Biochemist: The target is the low molecular weight protein-tyrosine-phosphatase YfkJ from Akkermansia: MNASEPYRVLFVCLGNICRSPAAEIIFKKMVKEQGLESLIESDSAGMIGYHRGCPPDARMLAALEKYGYADPGIKSRPVRKDDLEQFDLIVGMDRENLRALKQLDKNGQWEGKIVPMCFFTTRFLDEEVPDPYYGGQEGFEHVVELLEDGCFHLLKELEKRLNV

The starting minibinder is: MREIGFNKKSLLERIIDIIREEGIENSDELIEKIEKVISGEIEITEESIDELFELVEELYEENPNMDKEDYKRYVVILKKIMNLLKQ

In silico complex, binder last:
């Protein structure tokens, strides 16, 4: 609610080792390239805590590196209830993430903050960012391409609404 | 500044923004129709979105030098709106 504080985006997937850390990595690089780090911050989290404290999946990092992205040292964490208040926008990767986030928001008080990642894509009809965990390299690369498209347009939308 | 709405109208605004950034010629009819839908003069329905599909098709046909990627983006955005309407 304070205009001097950065706008905060939380990316959410199931385990916080593939899709959501990839989104955070991609988005942070785009924010840095636009010189907007003081105005826009991001984090990522998982709907479950099974991987708490782990770095992103090595296969996800390999795909990210192929596209020119480096991990700044992300450690997996579960979504906390106070994330709903502390973040301005919460981006879920699939329908299960969105459903779980909405269940955490029992009163619907923050419903306007919870948005699918694929709302922002313009080059893909995919309604969800698929979980690449059980697939091959093509699945991880598809995730990177979806997230590049989505994060680019998310950032453009934030630039417009923040007048930067 | 904390309240940012992401909805069907913001998807329509994205089409206008891309058209303006890319300088697409002969786009006045499409933009005007989209603006009427955003303002509420025309209700967002499957029928009005179908009419927008037709205008996007006409725009592409009338602009042979238009980047095919821009056409595909408009189509993708309109399909996302249609999917939201059918929920």

Structural biologist: All structures and effects on binding here are predictions, presumably reasonable guesses rather than measurements.

Biochemist: Do the binder mutations R2H and E13D cost us anything in binding?

Structural biologist: No, predicted binding holds, and the parent sequence stays. In the binder's opening loop, R2 only grazes the target, while histidine rests against target D88. In the first helix, D13 turns a glancing contact with target K160 into a salt bridge, with no evident net benefit.

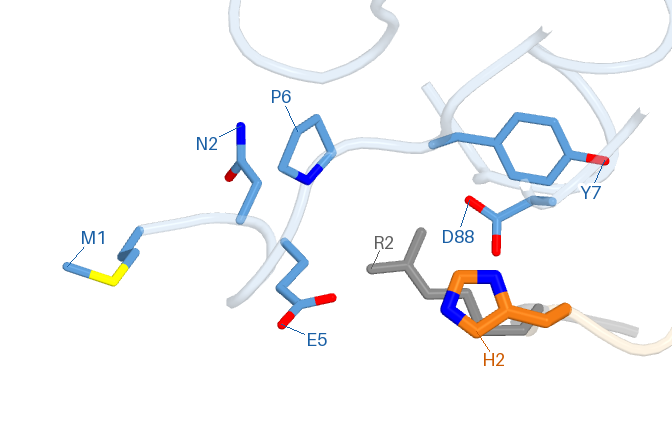
R2H near target Y7 and D88, with the old side chain gray, the new one orange and target residues blue. These views use one predicted model apiece and draw its polar contacts as dashes; a bond that most other predictions lack is treated as absent in the text.

Biochemist: Does the L11G, R73A mutant outperform the parent sequence?

Structural biologist: No, it is predicted to underperform badly. Binder L11, in the first helix, normally lies against target F119, and R73, in the fourth, against target T122 and R123. The mutant cannot be placed reliably. Both mutations remove packing surface, and glycine may loosen the helix, so either could be responsible.

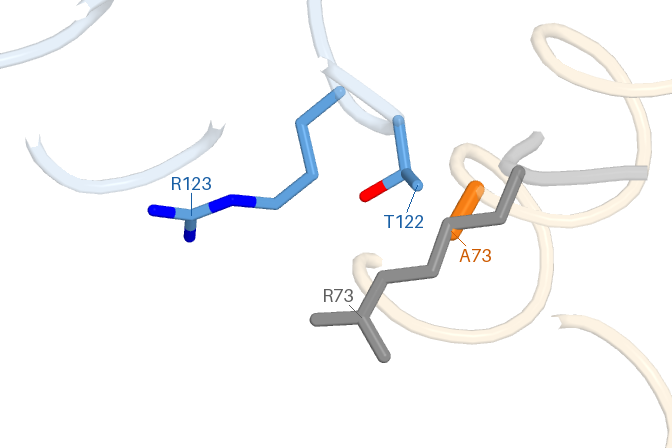
R73A beside target T122 and R123.

Biochemist: How do E13Y and K80W alter the interaction?

Structural biologist: The modelled interaction is greatly diminished, with no trustworthy bound arrangement. Binder E13 hardly reaches the target, but K80, in the fourth helix, hydrogen-bonds to target T121 and the backbone of C118 and F124. I suspect the lysine matters more, since a bulky tryptophan cannot reproduce the bonds of its amino group.

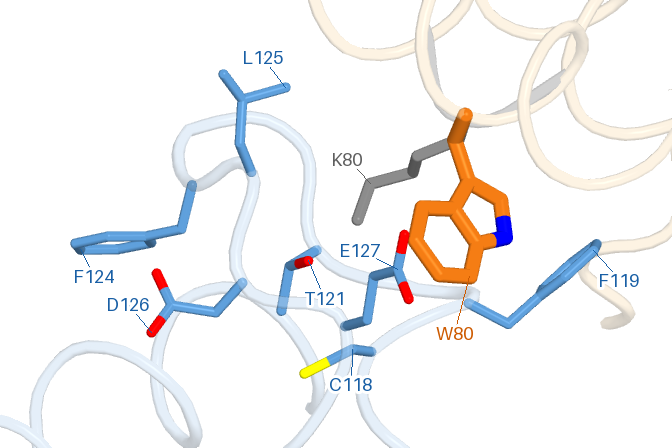
K80W laid onto the parent's pose, near target C118, T121 and F124.

Biochemist: Is there a binding penalty for I4Q with V76S?

Structural biologist: None is predicted, but there is no gain to keep either. Binder I4 packs against target Y7 and R161, whereas Q4 makes a backbone hydrogen bond to R161. In the fourth helix, V76 touches target T122 and L125, whereas serine bonds to the T122 backbone. New polar contacts may offset lost packing.

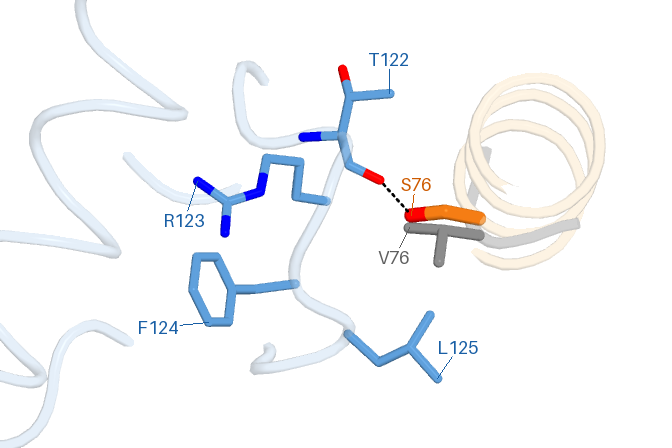
V76S beside target T122 through L125.

Biochemist: Does M1Q with N83E bind better than the parent sequence?

Structural biologist: No, it is expected to bind worse. The binder's first residue gives up its contact with target L162. In the fourth helix, N83 only brushes target E127, while E83 presses a like charge against it. Repulsion is plausible, though I cannot separate it from the loss of methionine.

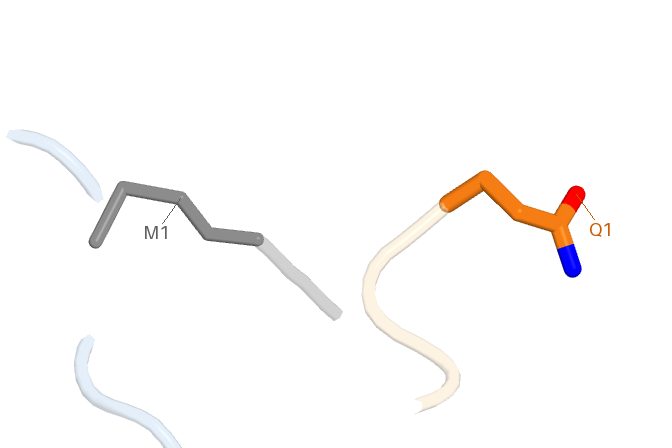
M1Q, with the old binder laid onto the new pose and no target residue near enough to draw.

Biochemist: What do F6S and N7L do to the interaction?

Structural biologist: They sharply weaken it in the prediction, leaving no dependable placement. Binder N7 merely skims target F119, but its loop neighbour F6 nestles among target L89, V115, F119, F120, E157 and R161. Small, polar serine probably cannot fill that largely hydrophobic site.

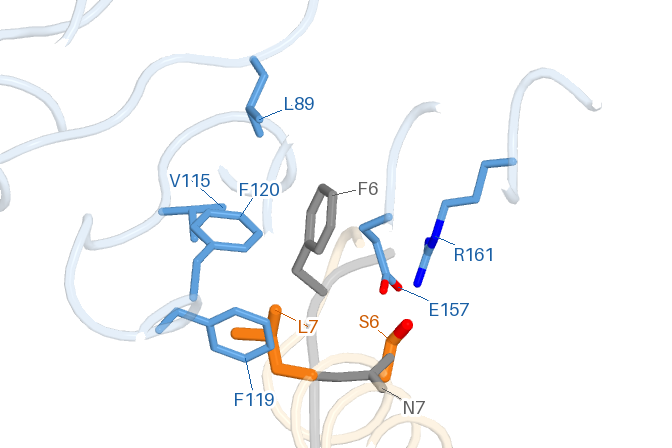
F6S and N7L laid onto the parent's pose, near target L89, V115, F119 and F120.

Biochemist: Do we lose binding with E13S and V76P?

Structural biologist: Yes, the predicted loss is large, and the binder's position becomes uncertain. E13 offers little contact to lose. Proline, however, lacks the backbone hydrogen a helix needs, so it may distort the stretch where binder V76 meets target T122 and L125.

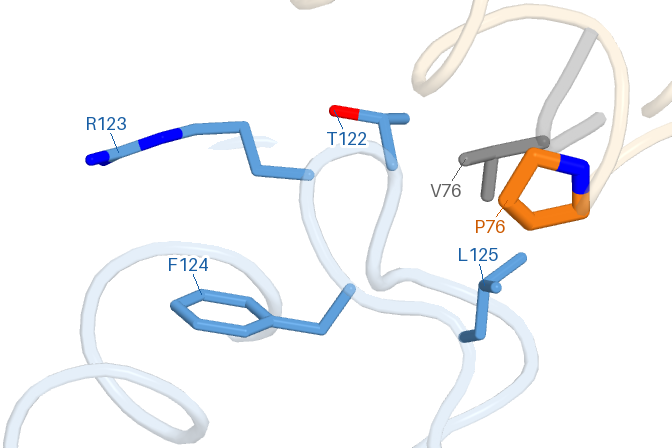
V76P beside target T122 through L125.

Biochemist: Does G5V with V76I outperform the parent sequence?

Structural biologist: Yes, predicted binding improves, and this mutant becomes the parent sequence. Binder V5 keeps glycine's backbone hydrogen bond to target R161, and neighbouring I4 gains contact with target L162. I76 retains target T122 and L125 while also reaching R123 and F124. Its extra carbon may fit that loop better, though V5 could contribute by stiffening the binder's own loop.

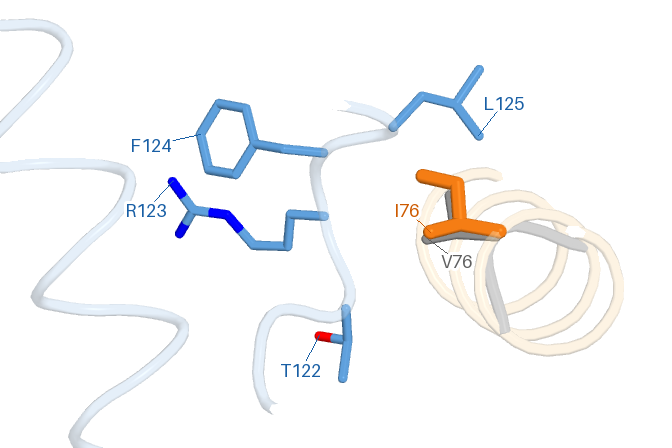
V76I beside target T122, R123, F124 and L125.

Biochemist: Tell me how E21D and R73Q affect the interaction.

Structural biologist: The computed interaction is enhanced, so both join the parent sequence. Binder R73 lies against target T122 and R123, putting two arginines together. Neutral Q73 hydrogen-bonds to T122 and may relieve repulsion. In the first helix, the shorter D21 loses a salt bridge to target K156, while binder R14 gains packing against target T122 and H153. Neither mutation can take sole credit.

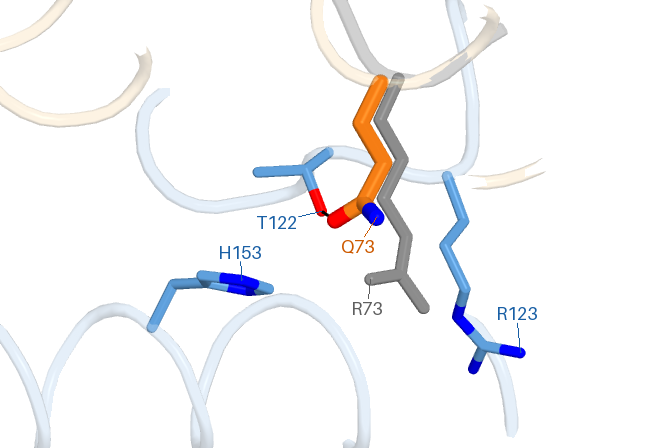
R73Q with target T122, R123 and H153.

Biochemist: Do R14M and N26L cost us any binding?

Structural biologist: Yes, a great deal, by prediction. Binder R14, in the first helix, hydrogen-bonds to the backbone of target F119 and F120 and forms a salt bridge with E157. Methionine keeps some packing but none of those polar links, the likely cause. Binder loop position 26 has no lasting target contact either way.

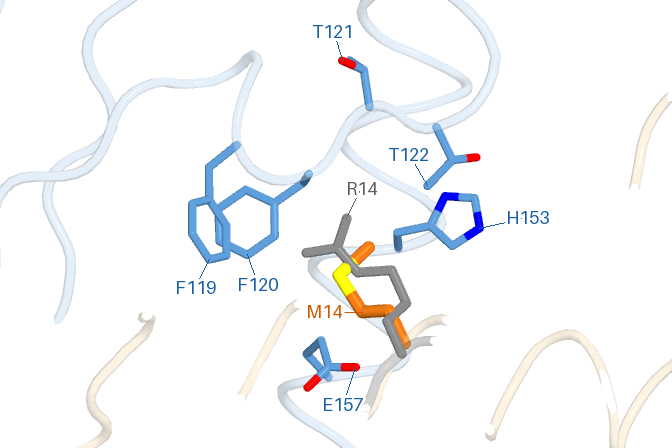
R14M among target F119, F120, H153 and E157.

Biochemist: Does I4N with D21L beat the parent sequence?

Structural biologist: No, its modelled binding is far poorer. Binder I4 sits against target Y7, R161 and L162, while asparagine leaves them for target G112. L21 loses only a faint contact with target K156. Lost packing at position 4 may matter, although glutamine is tolerated there in an earlier background, so polarity alone does not explain it.

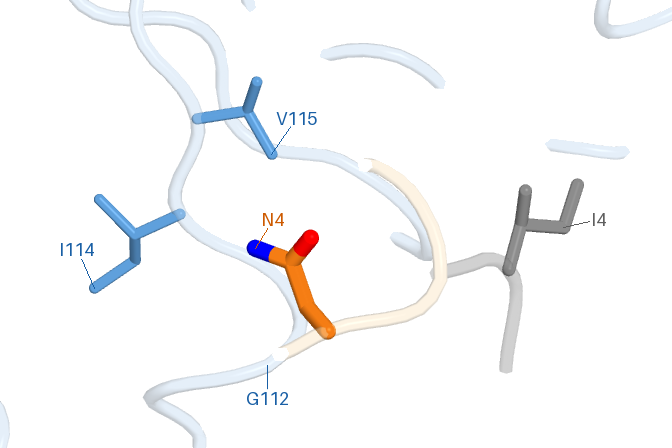
I4N near target G112, I114 and V115, with the old binder laid onto the new pose.

Biochemist: How does the interaction respond to V5E and I76N?

Structural biologist: It is essentially unaltered in the prediction, so the parent sequence stands. Binder E5 keeps the bond to target R161, as suits a contact made through backbone. N76 still touches target L125 and trades its other packing for hydrogen bonds to the T122 and R123 backbone. That loop seems to accept a well-placed amide too.

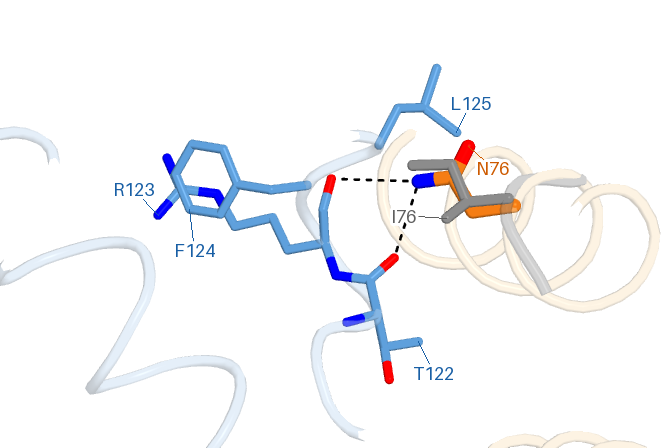
I76N beside target T122 through L125.

Biochemist: Is any binding sacrificed with S10D and L11V?

Structural biologist: Yes, predicted binding falls steeply. Binder V11 still contacts target F119. Unlike the loosely engaged serine, D10 forms a salt bridge with target R161, but it also sits near the negative E157, as binder D17 now does. Binder R14 loses its bond to the target F120 backbone. Crowded acids may be responsible, or valine's poorer fit in a helix.

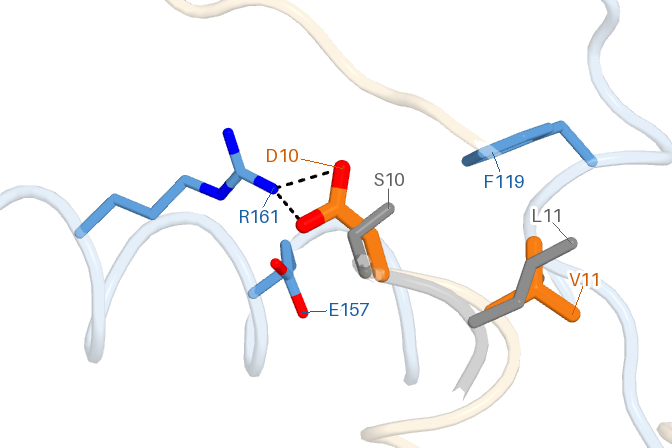
S10D and L11V with target F119, E157 and R161.

Biochemist: Is the M1R, I76D mutant a stronger binder than the parent sequence?

Structural biologist: No, it is computed to be weaker. Binder M1 has no stable contact in this parent, while arginine bonds to the target P6 backbone and pairs with D88. But D76 keeps only target L125 from isoleucine's contacts. The cost of drawing a charged group out of water there may outweigh the new bonds.

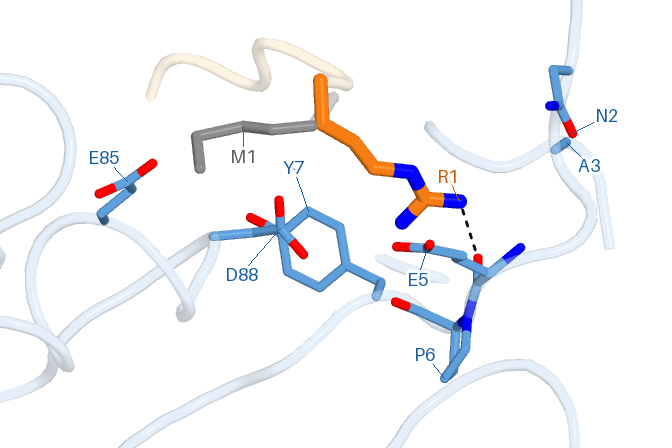
M1R near target P6 and D88.

Biochemist: What is the effect of R2L with I76S?

Structural biologist: The predicted interaction is much diminished. Binder L2 loses arginine's hydrogen bond to the target E5 backbone, and S76 exchanges broad packing for a bond to the target T122 backbone. Histidine at 2 and serine at 76 are each tolerated in earlier mutants, so the contacts do not fully explain so large a drop.

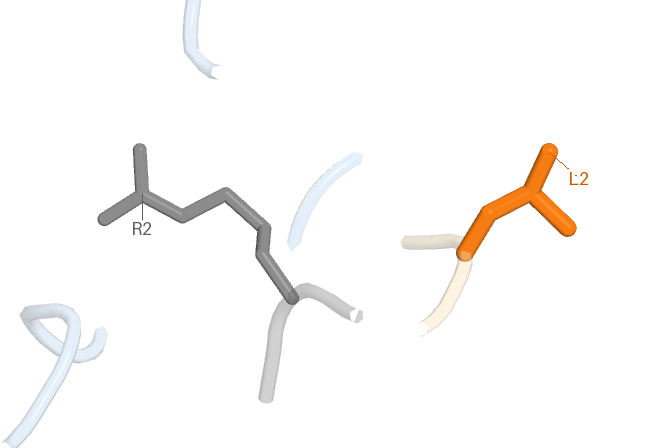
R2L, with the old binder laid onto the new pose and no target residue within drawing range.

Biochemist: Do E13G and R14W carry a binding cost?

Structural biologist: Yes, binding is expected to decline. Binder W14 packs against target F119, F120, T122 and H153 and hydrogen-bonds to E157, but lacks arginine's salt bridge and its bonds to target backbone. Bulk seems an incomplete substitute. G13 loses only marginal contacts, though it may also destabilize the helix.

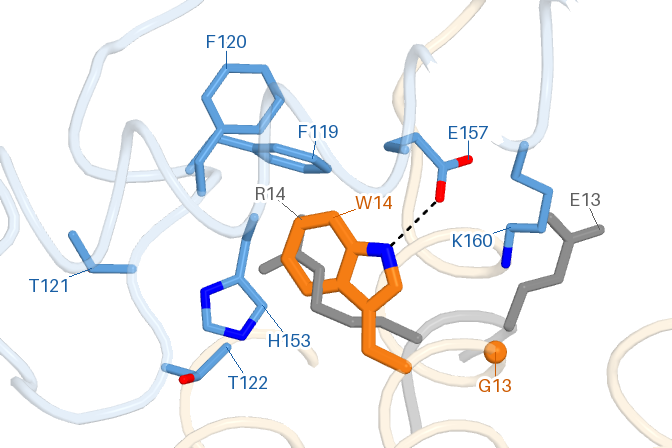
R14W and E13G with target F119, F120, H153, E157 and K160.

Biochemist: Does R2Y with F6I improve on the parent sequence?

Structural biologist: No, it falls far short in predicted binding. Binder I6 still meets target V115, F119 and F120 but no longer L89 or E157. Position 2 shifts from target E5 to L162, and binder V5 loses its bond to target R161. The loop appears to rearrange, perhaps because isoleucine lacks the ring's reach, perhaps because of the tyrosine.

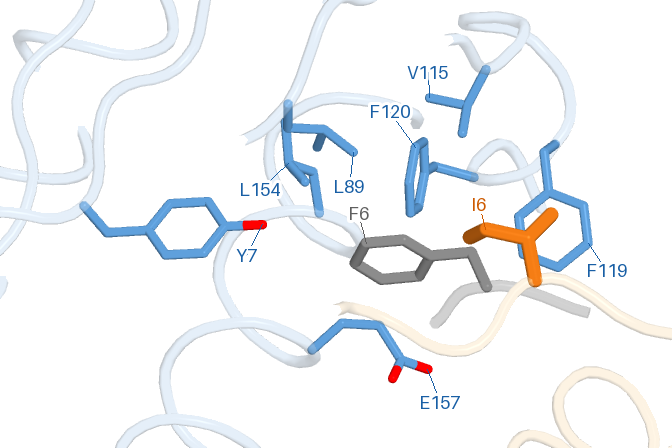
F6I among target L89, V115, F119, F120 and E157.

Biochemist: How do N7D and N83K change the interaction?

Structural biologist: They leave the modelled interaction about the same, and neither is kept. Binder position 7 still just skims target F119. K83 replaces a hydrogen bond to target E127 with a salt bridge, which may add little if water competes for both charges.

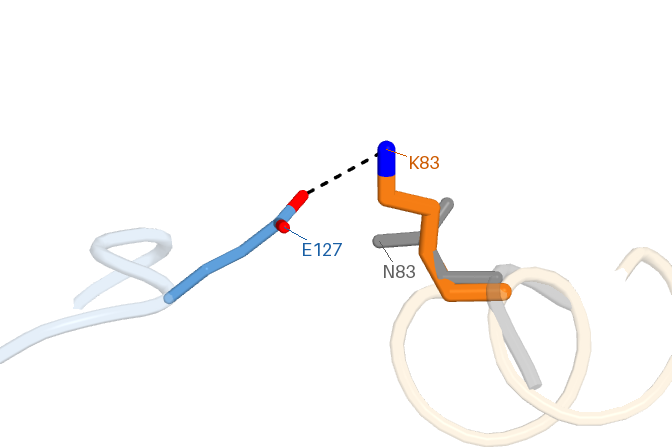
N83K beside target E127.

Biochemist: Which design comes out best overall?

Structural biologist: The one carrying G5V, E21D, R73Q and V76I, which has a confidently modelled interface and is predicted to bind far better than the start: MREIVFNKKSLLERIIDIIRDEGIENSDELIEKIEKVISGEIEITEESIDELFELVEELYEENPNMDKEDYKQYVIILKKIMNLLKQ

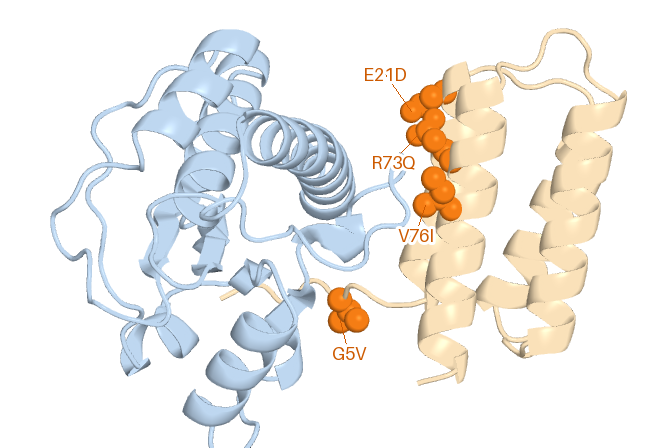
The final complex, with the target pale blue, the binder pale orange and side chains that differ from the start as orange spheres.

Biochemist: What does this target want from a binder?

Structural biologist: Because the mutations come in pairs, individual roles are inferences. The predictions favor an aromatic F6 in the hydrophobic site around target L89, V115, F119 and F120, supported by nonpolar binder I4 and L11 and a backbone bond from position 5 to target R161. They also favor binder R14 and K80, long, positive side chains that bond to target backbone, with R14 also pairing with target E157.

Along the target loop from T122 to L125, they favor neutral glutamine at binder position 73 and isoleucine at 76, where asparagine appears acceptable too. They argue against shrinking F6, replacing R14 or K80 with hydrophobic bulk, putting glycine or proline in the contacting helices, and placing acids at binder position 76, at 10 near target E157, or at 83 near target E127.